# Edits to a minibinder against a Vibrio DUF2787 domain-containing protein

Target, a Vibrio DUF2787 domain-containing protein or one domain of it: MGSQLVTDKTVSLCFDESNVTVDLSCVPMAIFDLEISDGKRKRYLNLMFTVQTPTHLTQHVIDSQPRIETVLACHFYRHLKSYINYPPHLFYMEEILFHVSQSLYDLQVQWVDLKYIDINKSALMKNNR

Starting binder, 68 residues: SIAEEIASILARMISGLFKNFKDPIQIGRGLDRIQRLIRKLKEIDKEAAEKIRELLKKVLREQGITVN

Predicted structure:
């Protein structure tokens, strides 16, 4: 009995610090009109994302926003210039976020979650508002 | 095939989970995300998802993590 519990729990993390609840806060951030190019064509990347950090470090993350955005921009530029003609599928985007989250540990970031992505032929700010 | 491409991505993420992350909290977040992606792969190709699930279990056991 318990085969249903075994399925869900067989992939659950049980290492030493898995039982410690860390209070995390989410800081929303965005990057607009990031130019990406494969040398022939240009596209403009727009991202909205949240940065997860221990709650007591929230102000540090807010203060570090330009550095965090630069790291994200570099990662997305590096990984997406080969996909300038079509958006990559969900799984490829998740792999990029996996690497981004790793790169941001030194800035007190635990994880980056993507909320919105768009790749356009022209900058979004061209439209009259 | 698309399923083979997705499986390759997940295999890379699983193999890097403990190699590239040292913070247990980050490892936990990465593991949760990988599990969600395996569920999405199951909707596309059940056999591929099961192979990746078994790979994840193997990696977790190599780290001394209890897997049922």
């Amino acid at each position: 009995m318990g085969s249903q519990l075994v399925t869900d729990k067989t992939v659950s993390l049980c290492f030493d610090e898995s039982n410690v609840t860390v209070d995390l806060s989410c800081v929303p951030m965005a990057i607009f009109d990031l130019e990406i190019s494969d040398g022939k064509r240009k596209r403009y990347l727009n991202l909205m994302f949240t940065v997860q950090t221990p709650t007591h470090l929230t102000q540090h993350v807010i203060d570090s926003q330009p550095r965090i955005e630069t790291v994200l921009a570099c990662h997305f530029y590096r990984h997406l210039k080969s996909y300038i003609n079509y958006p990559p599928h969900l799984f490829y985007m998740e792999e990029i976020l996996f690497h981004v989250s790793q790169s941001l540990y030194d800035l007190q970031v635990q994880w980056v979650d993507l909320k919105y992505i768009d790749i356009n032929k022209s900058a979004l700010m061209k439209n009259n508002r | 095939s698309i399923a083979e491409e997705i499986a390759s991505i997940l295999a890379r993420m699983i193999s890097g989970l403990f190699k590239n992350f040292k913070d247990p909290i980050q490892i936990g977040r990465g593991l949760d995300r990988i599990q969600r992606l395996i569920r999405k792969l199951k909707e596309i190709d059940k056999e591929a998802a099961e192979k990746i699930r078994e790979l994840l279990k193997k990696v977790l056991r190599e780290q001394g993590i209890t897997v049922n």

The site ran along a target helix bearing F91, E94, E95, F98, Q102 and Y105, and onto a strand bearing Q110, W111 and D113. The binder's first helix lay against the target helix. Its second spanned helix and strand and also reached target D8, V11, F15 and V22. All structures and outcomes described here were computed by a prediction model, and binding was never measured.

Each round applied a set of binder edits to the working design, the best so far, and was judged against it.

Round 1. I25V, Q35F and I38R had a strongly negative predicted effect. Binder I25 had rested on target V22 and Q110, and binder Q35 on target V11, while position 38 had no stable contact. The variant could not be placed reliably, so no new contacts were available to explain the loss.

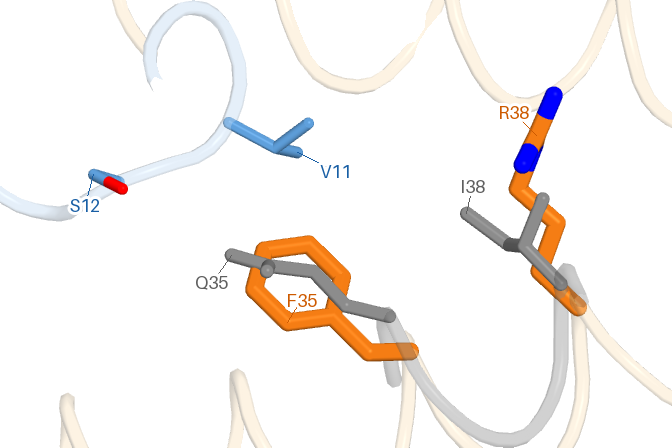
Q35F and I38R are overlaid on the earlier pose, with old side chains gray, new ones orange, and target V11 and S12 blue. Each close-up shows one of several predicted models, with close polar atoms joined by dashes; the description keeps to bonds found in a majority of the models.

Round 2. L17I, G30S and L41G were expected to hurt badly. Binder L17 had packed against target F98, and binder G30 and L41 had grazed the target's aromatic rings. No dependable pose emerged. Serine may have crowded target F98 and W111, or the new glycine may have loosened the second helix.

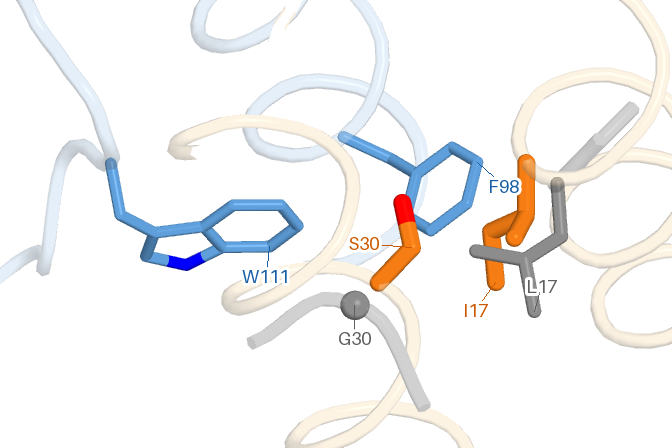
L17I and G30S are laid onto the earlier pose beside target F98 and W111.

Round 3. For L10Y, M13R and I25W, the predicted effect was sharply negative. Binder L10 had lain near target F91, M13 against target E95 and F98, and I25 against target V22 and Q110. Every replacement was larger, so crowding is one possible reason the complex became uncertain.

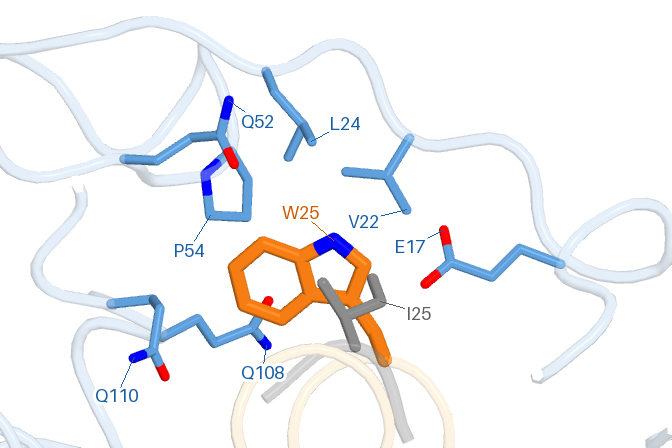
I25W is shown among target residues including V22, L24 and Q110.

Round 4. R12N, Q26F and I65Y were expected to hurt greatly. Binder R12 had formed a salt bridge with target E95, and binder Q26 had hydrogen-bonded to the backbone of target S101 and Q110. Asparagine lacks the charge and phenylalanine the amide for those bonds, which may explain why no clear pose was found.

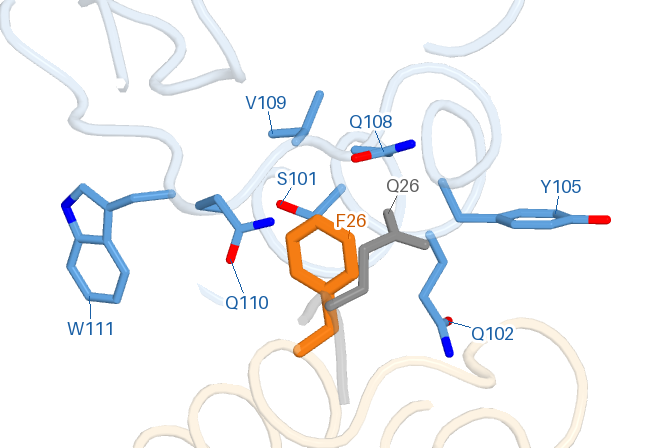
Q26F is shown with target S101, Y105, Q110 and their neighbours.

Round 5. F21Y, D23E and K57E gave a large negative predicted effect. In the loop after the first helix, binder F21 had nestled against target F98, Q102 and W111, and binder D23 had hydrogen-bonded to target Q110. An added hydroxyl or a longer acid might fit poorly there, but the variant's placement was too uncertain to tell.

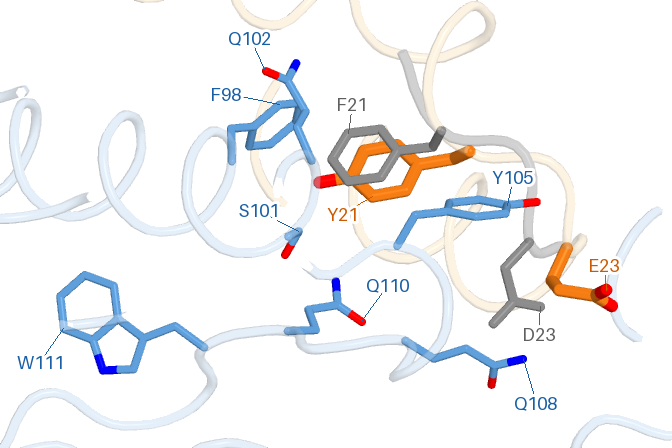
F21Y and D23E appear near target F98, Q102, Y105, Q110 and W111.

Round 6. The set N20S, P24R and V67I was expected to hurt severely. Binder N20 had engaged target Q102, P24 had brushed target L13 and F15, and position 67 had no lasting contact. No credible pose remained, perhaps because the proline had helped shape the start of the second helix.

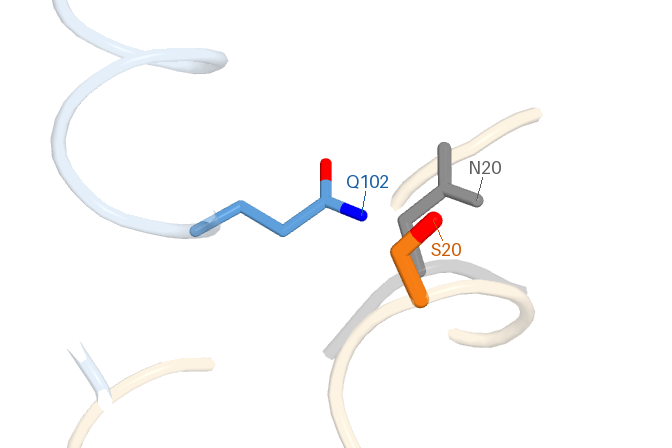
N20S is superimposed on the earlier pose next to target Q102.

Round 7. With I9S, D23E and Q35G, the predicted effect was heavily negative. Binder I9 had packed against target F91, Y92 and E95, a surface that a small polar serine would probably leave uncovered. The pose was unresolved, and disturbed contacts with target Q110 and V11 could also have contributed.

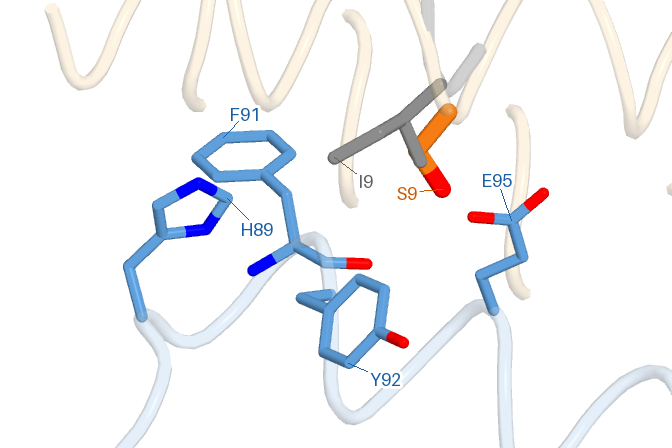
I9S is overlaid on the earlier pose with target H89, F91, Y92 and E95.

Round 8. I2T, R29W and L41V were expected to hurt substantially. Binder R29 had hydrogen-bonded to target Q52 and lain against target W111, whereas the other two positions made only glancing contacts. A rigid indole may be unable to follow arginine's flexible path, although there was no reliable pose to confirm this.

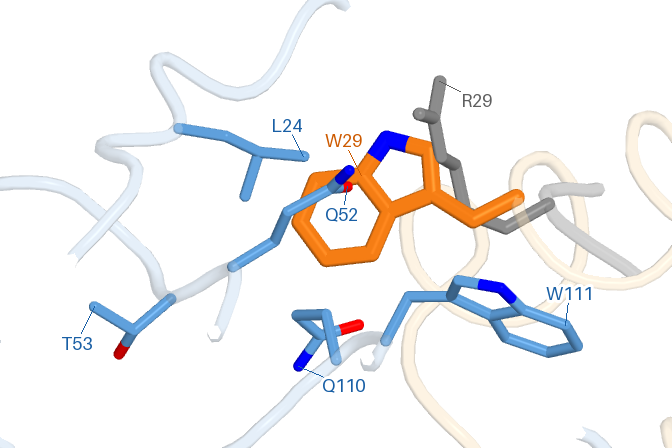
R29W is placed on the earlier pose near target L24, Q52 and W111.

Round 9. I6L, I9S and Q35F produced a strongly negative predicted effect. Binder I6 and I9 had both covered target F91, and the variant had no well-defined position. This second loss involving I9S suggested a need for nonpolar bulk at position 9, without isolating it.

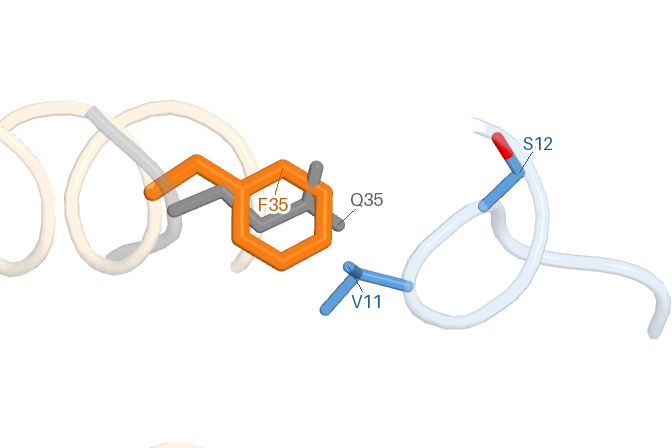
Q35F is laid onto the earlier pose beside target V11 and S12.

Round 10. K40Y, I65K and N68D were expected to hurt. Binder Y40 still met target L90 and F91, and binder K65 still met target F15, while position 68 lost a faint contact with target V6. These small differences did not clearly explain the result, though lysine may be a poorer partner than isoleucine for that ring.

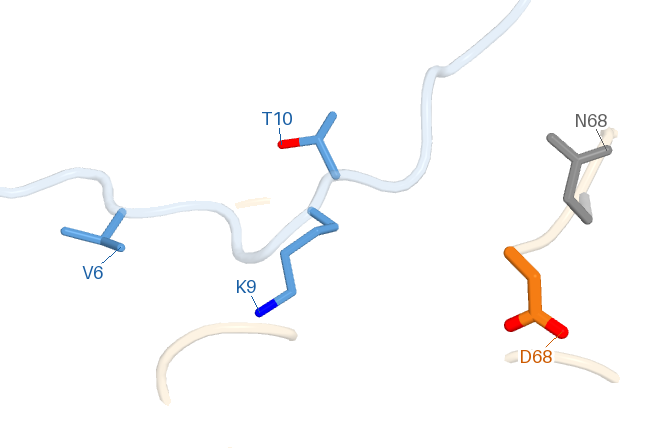
N68D is shown with target V6, K9 and T10.

Round 11. The predicted effect of E5Q, D23E and G30A was large and negative. Binder E5 and D23 had hydrogen-bonded to target H89 and Q110, respectively, and binder G30 had sat close to target F98 and W111. The variant had no trustworthy pose, possibly through altered hydrogen bonds or crowding by the new methyl group. The starting sequence remained the working design.

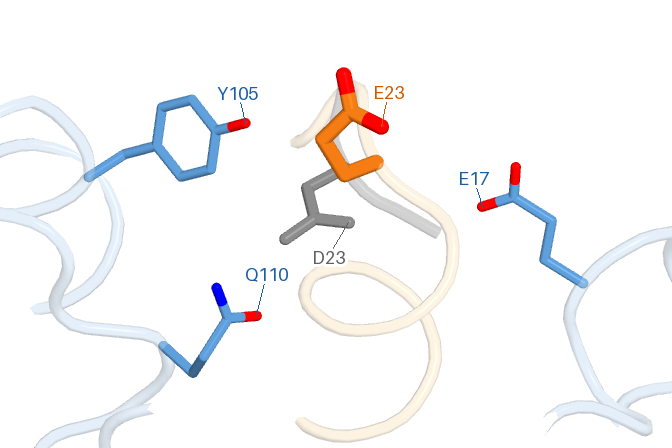
D23E is overlaid on the earlier pose with target E17, Y105 and Q110.

Round 12. I6Q, I25V and Q35F were expected to help, and all three entered the working design. Binder Q6 kept the contact with target F91, V25 kept target V22 but lost Q110, and F35 no longer held target V11. The gains lay elsewhere: binder L10 packed against target F91, binder M13 reached target E94, and binder Q26 formed a backbone hydrogen bond to target W111. The binder may therefore have seated more closely. Round 1 had shared I25V and Q35F, so the contrast pointed to harm from I38R, benefit from I6Q, or both.

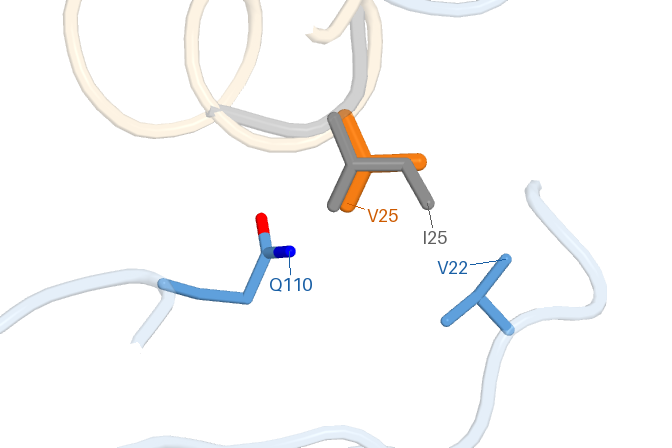
I25V is shown with target V22 and Q110, the old binder laid onto the new pose.

Round 13. D32V, G64V and I65L had a severely negative predicted effect. Of these binder residues, only I65 had made steady contact, with target F15. The complex became uncertain, perhaps because the final loop needed a backbone shape that glycine adopts more easily than valine.

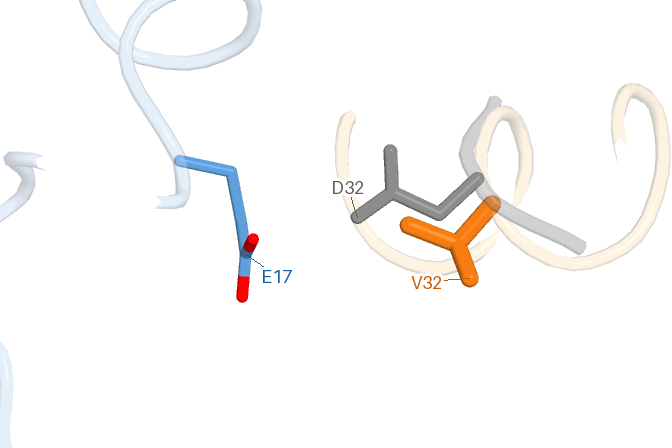
D32V is superimposed on the earlier pose near target E17.

Round 14. Together, L60F, Q63R and I65F were expected to hurt badly. Positions 60 and 63, in the third helix, had made no stable target contact, while binder I65 had leaned on target F15. Two new rings may have disturbed the binder's own packing, but no convincing pose was available to check this.

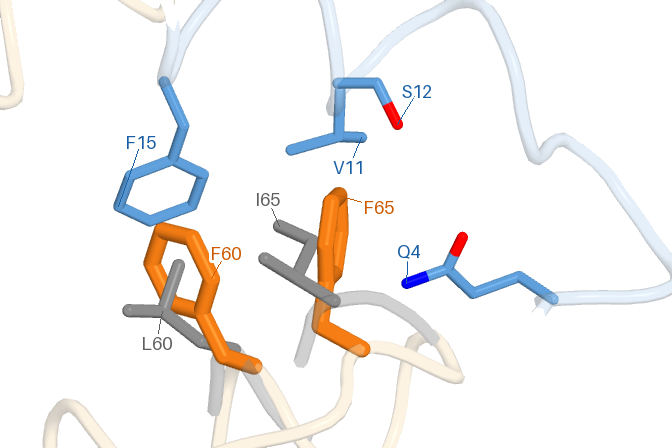
I65F and L60F are placed on the earlier pose with target Q4, V11, S12 and F15.

Round 15. For D32L, E54R and L60M, the predicted effect was positive, and the variant became the working design. Binder L32 lightly touched target S12, where aspartate had made no steady contact. Positions 54 and 60 still had no stable partner, and the pose shifted. Contacts explained little, but removing two acids and adding an arginine may have suited a site rich in acidic residues.

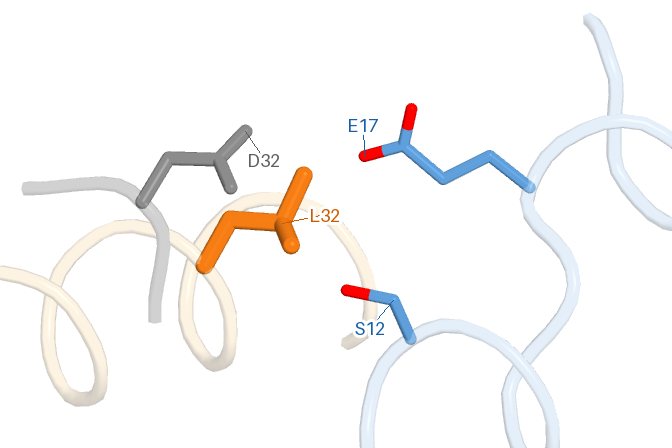
D32L is shown beside target S12 and E17.

Round 16. R33Q, K42E and N68Q were expected to hurt greatly. Binder R33 had formed salt bridges with target E94 and D113, lain across target F98 and W111, and hydrogen-bonded to the backbone of target V112. The other two positions had no steady contacts, making the missing arginine the likeliest reason the variant could not be placed.

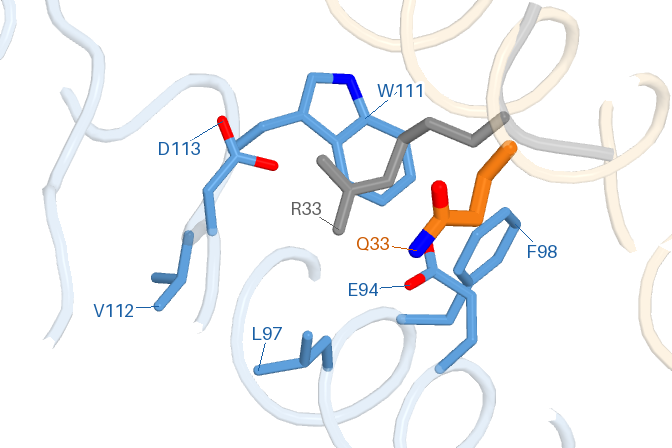
R33Q is overlaid on the earlier pose among target E94, F98, W111, V112 and D113.

Round 17. M13I, G28A and F35H were about neutral in predicted effect and were not carried forward. Binder I13 retained target E95 and F98 but not E94. Position 28 lost its slight contact with target F15, and position 35 lost the packing it had by then acquired against target D8 and V11. The pose moved, and binder R29 left target W111. The contacts did not explain why these losses were tolerated.

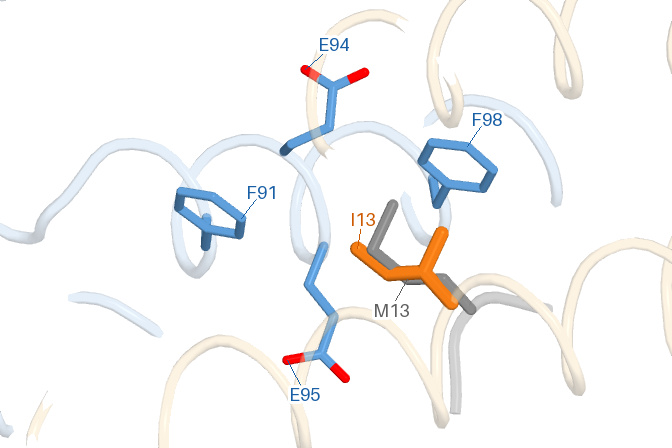
M13I is shown with target F91, E94, E95 and F98.

Round 18. L17V, G30M and M60L gave a sharply negative predicted effect. Binder L17 had covered target F98, with binder G30 just touching target F98 and W111, and no reliable pose survived. Valine may have been too short and methionine too bulky. Like the earlier serine and alanine variants, this was consistent with little room at position 30.

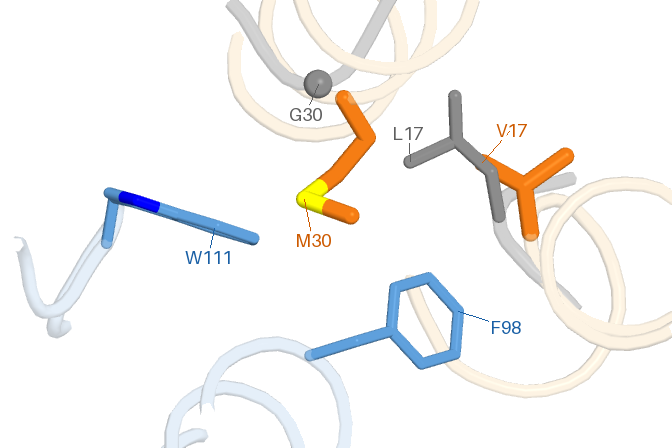
G30M and L17V appear beside target F98 and W111.

The best design came from round 15. It carried I6Q, I25V, D32L, Q35F, E54R and L60M, had a confidently modelled interface, and was predicted to be far better than the start.

Final binder: SIAEEQASILARMISGLFKNFKDPVQIGRGLLRIFRLIRKLKEIDKEAAEKIRRLLKKVMREQGITVN

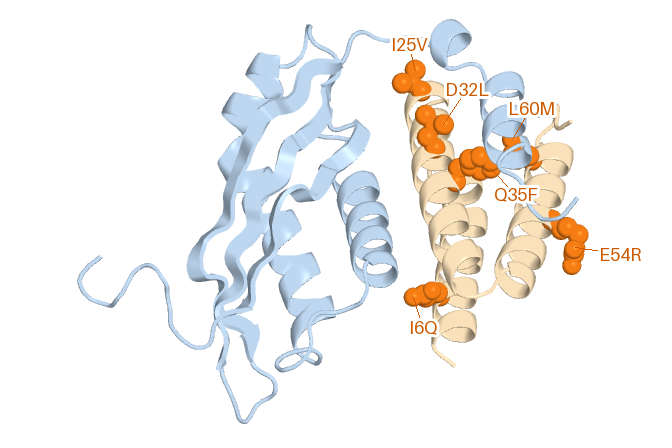
The whole final complex is shown with the target pale blue, the binder pale orange, and side chains that differ from the start as orange spheres.

The predictions favored nonpolar cover for the target's aromatic residues. Binder I9, L10, L37 and L41 gathered around target F91, joined by the longer polar side chains of binder Q6 and K40. Binder M13, L17, F21 and I34 covered target F98. Polar anchors completed the interface: binder R12 paired with target E95, binder R33 with target E94 and D113, and binder D23 and Q26 hydrogen-bonded to the target strand at Q110. The favored sets also included valine at binder position 25, leucine at 32 and a more positive overall charge.

Because edits always came in groups, advice on single positions remains an inference. On the binder, the predictions favored keeping glycine at 30, leucine at 17 and 41, and the short aspartate at 23. They argued against serine at 9, large rings at 25, 26 or 29, and removal of the arginines that met the target's acids.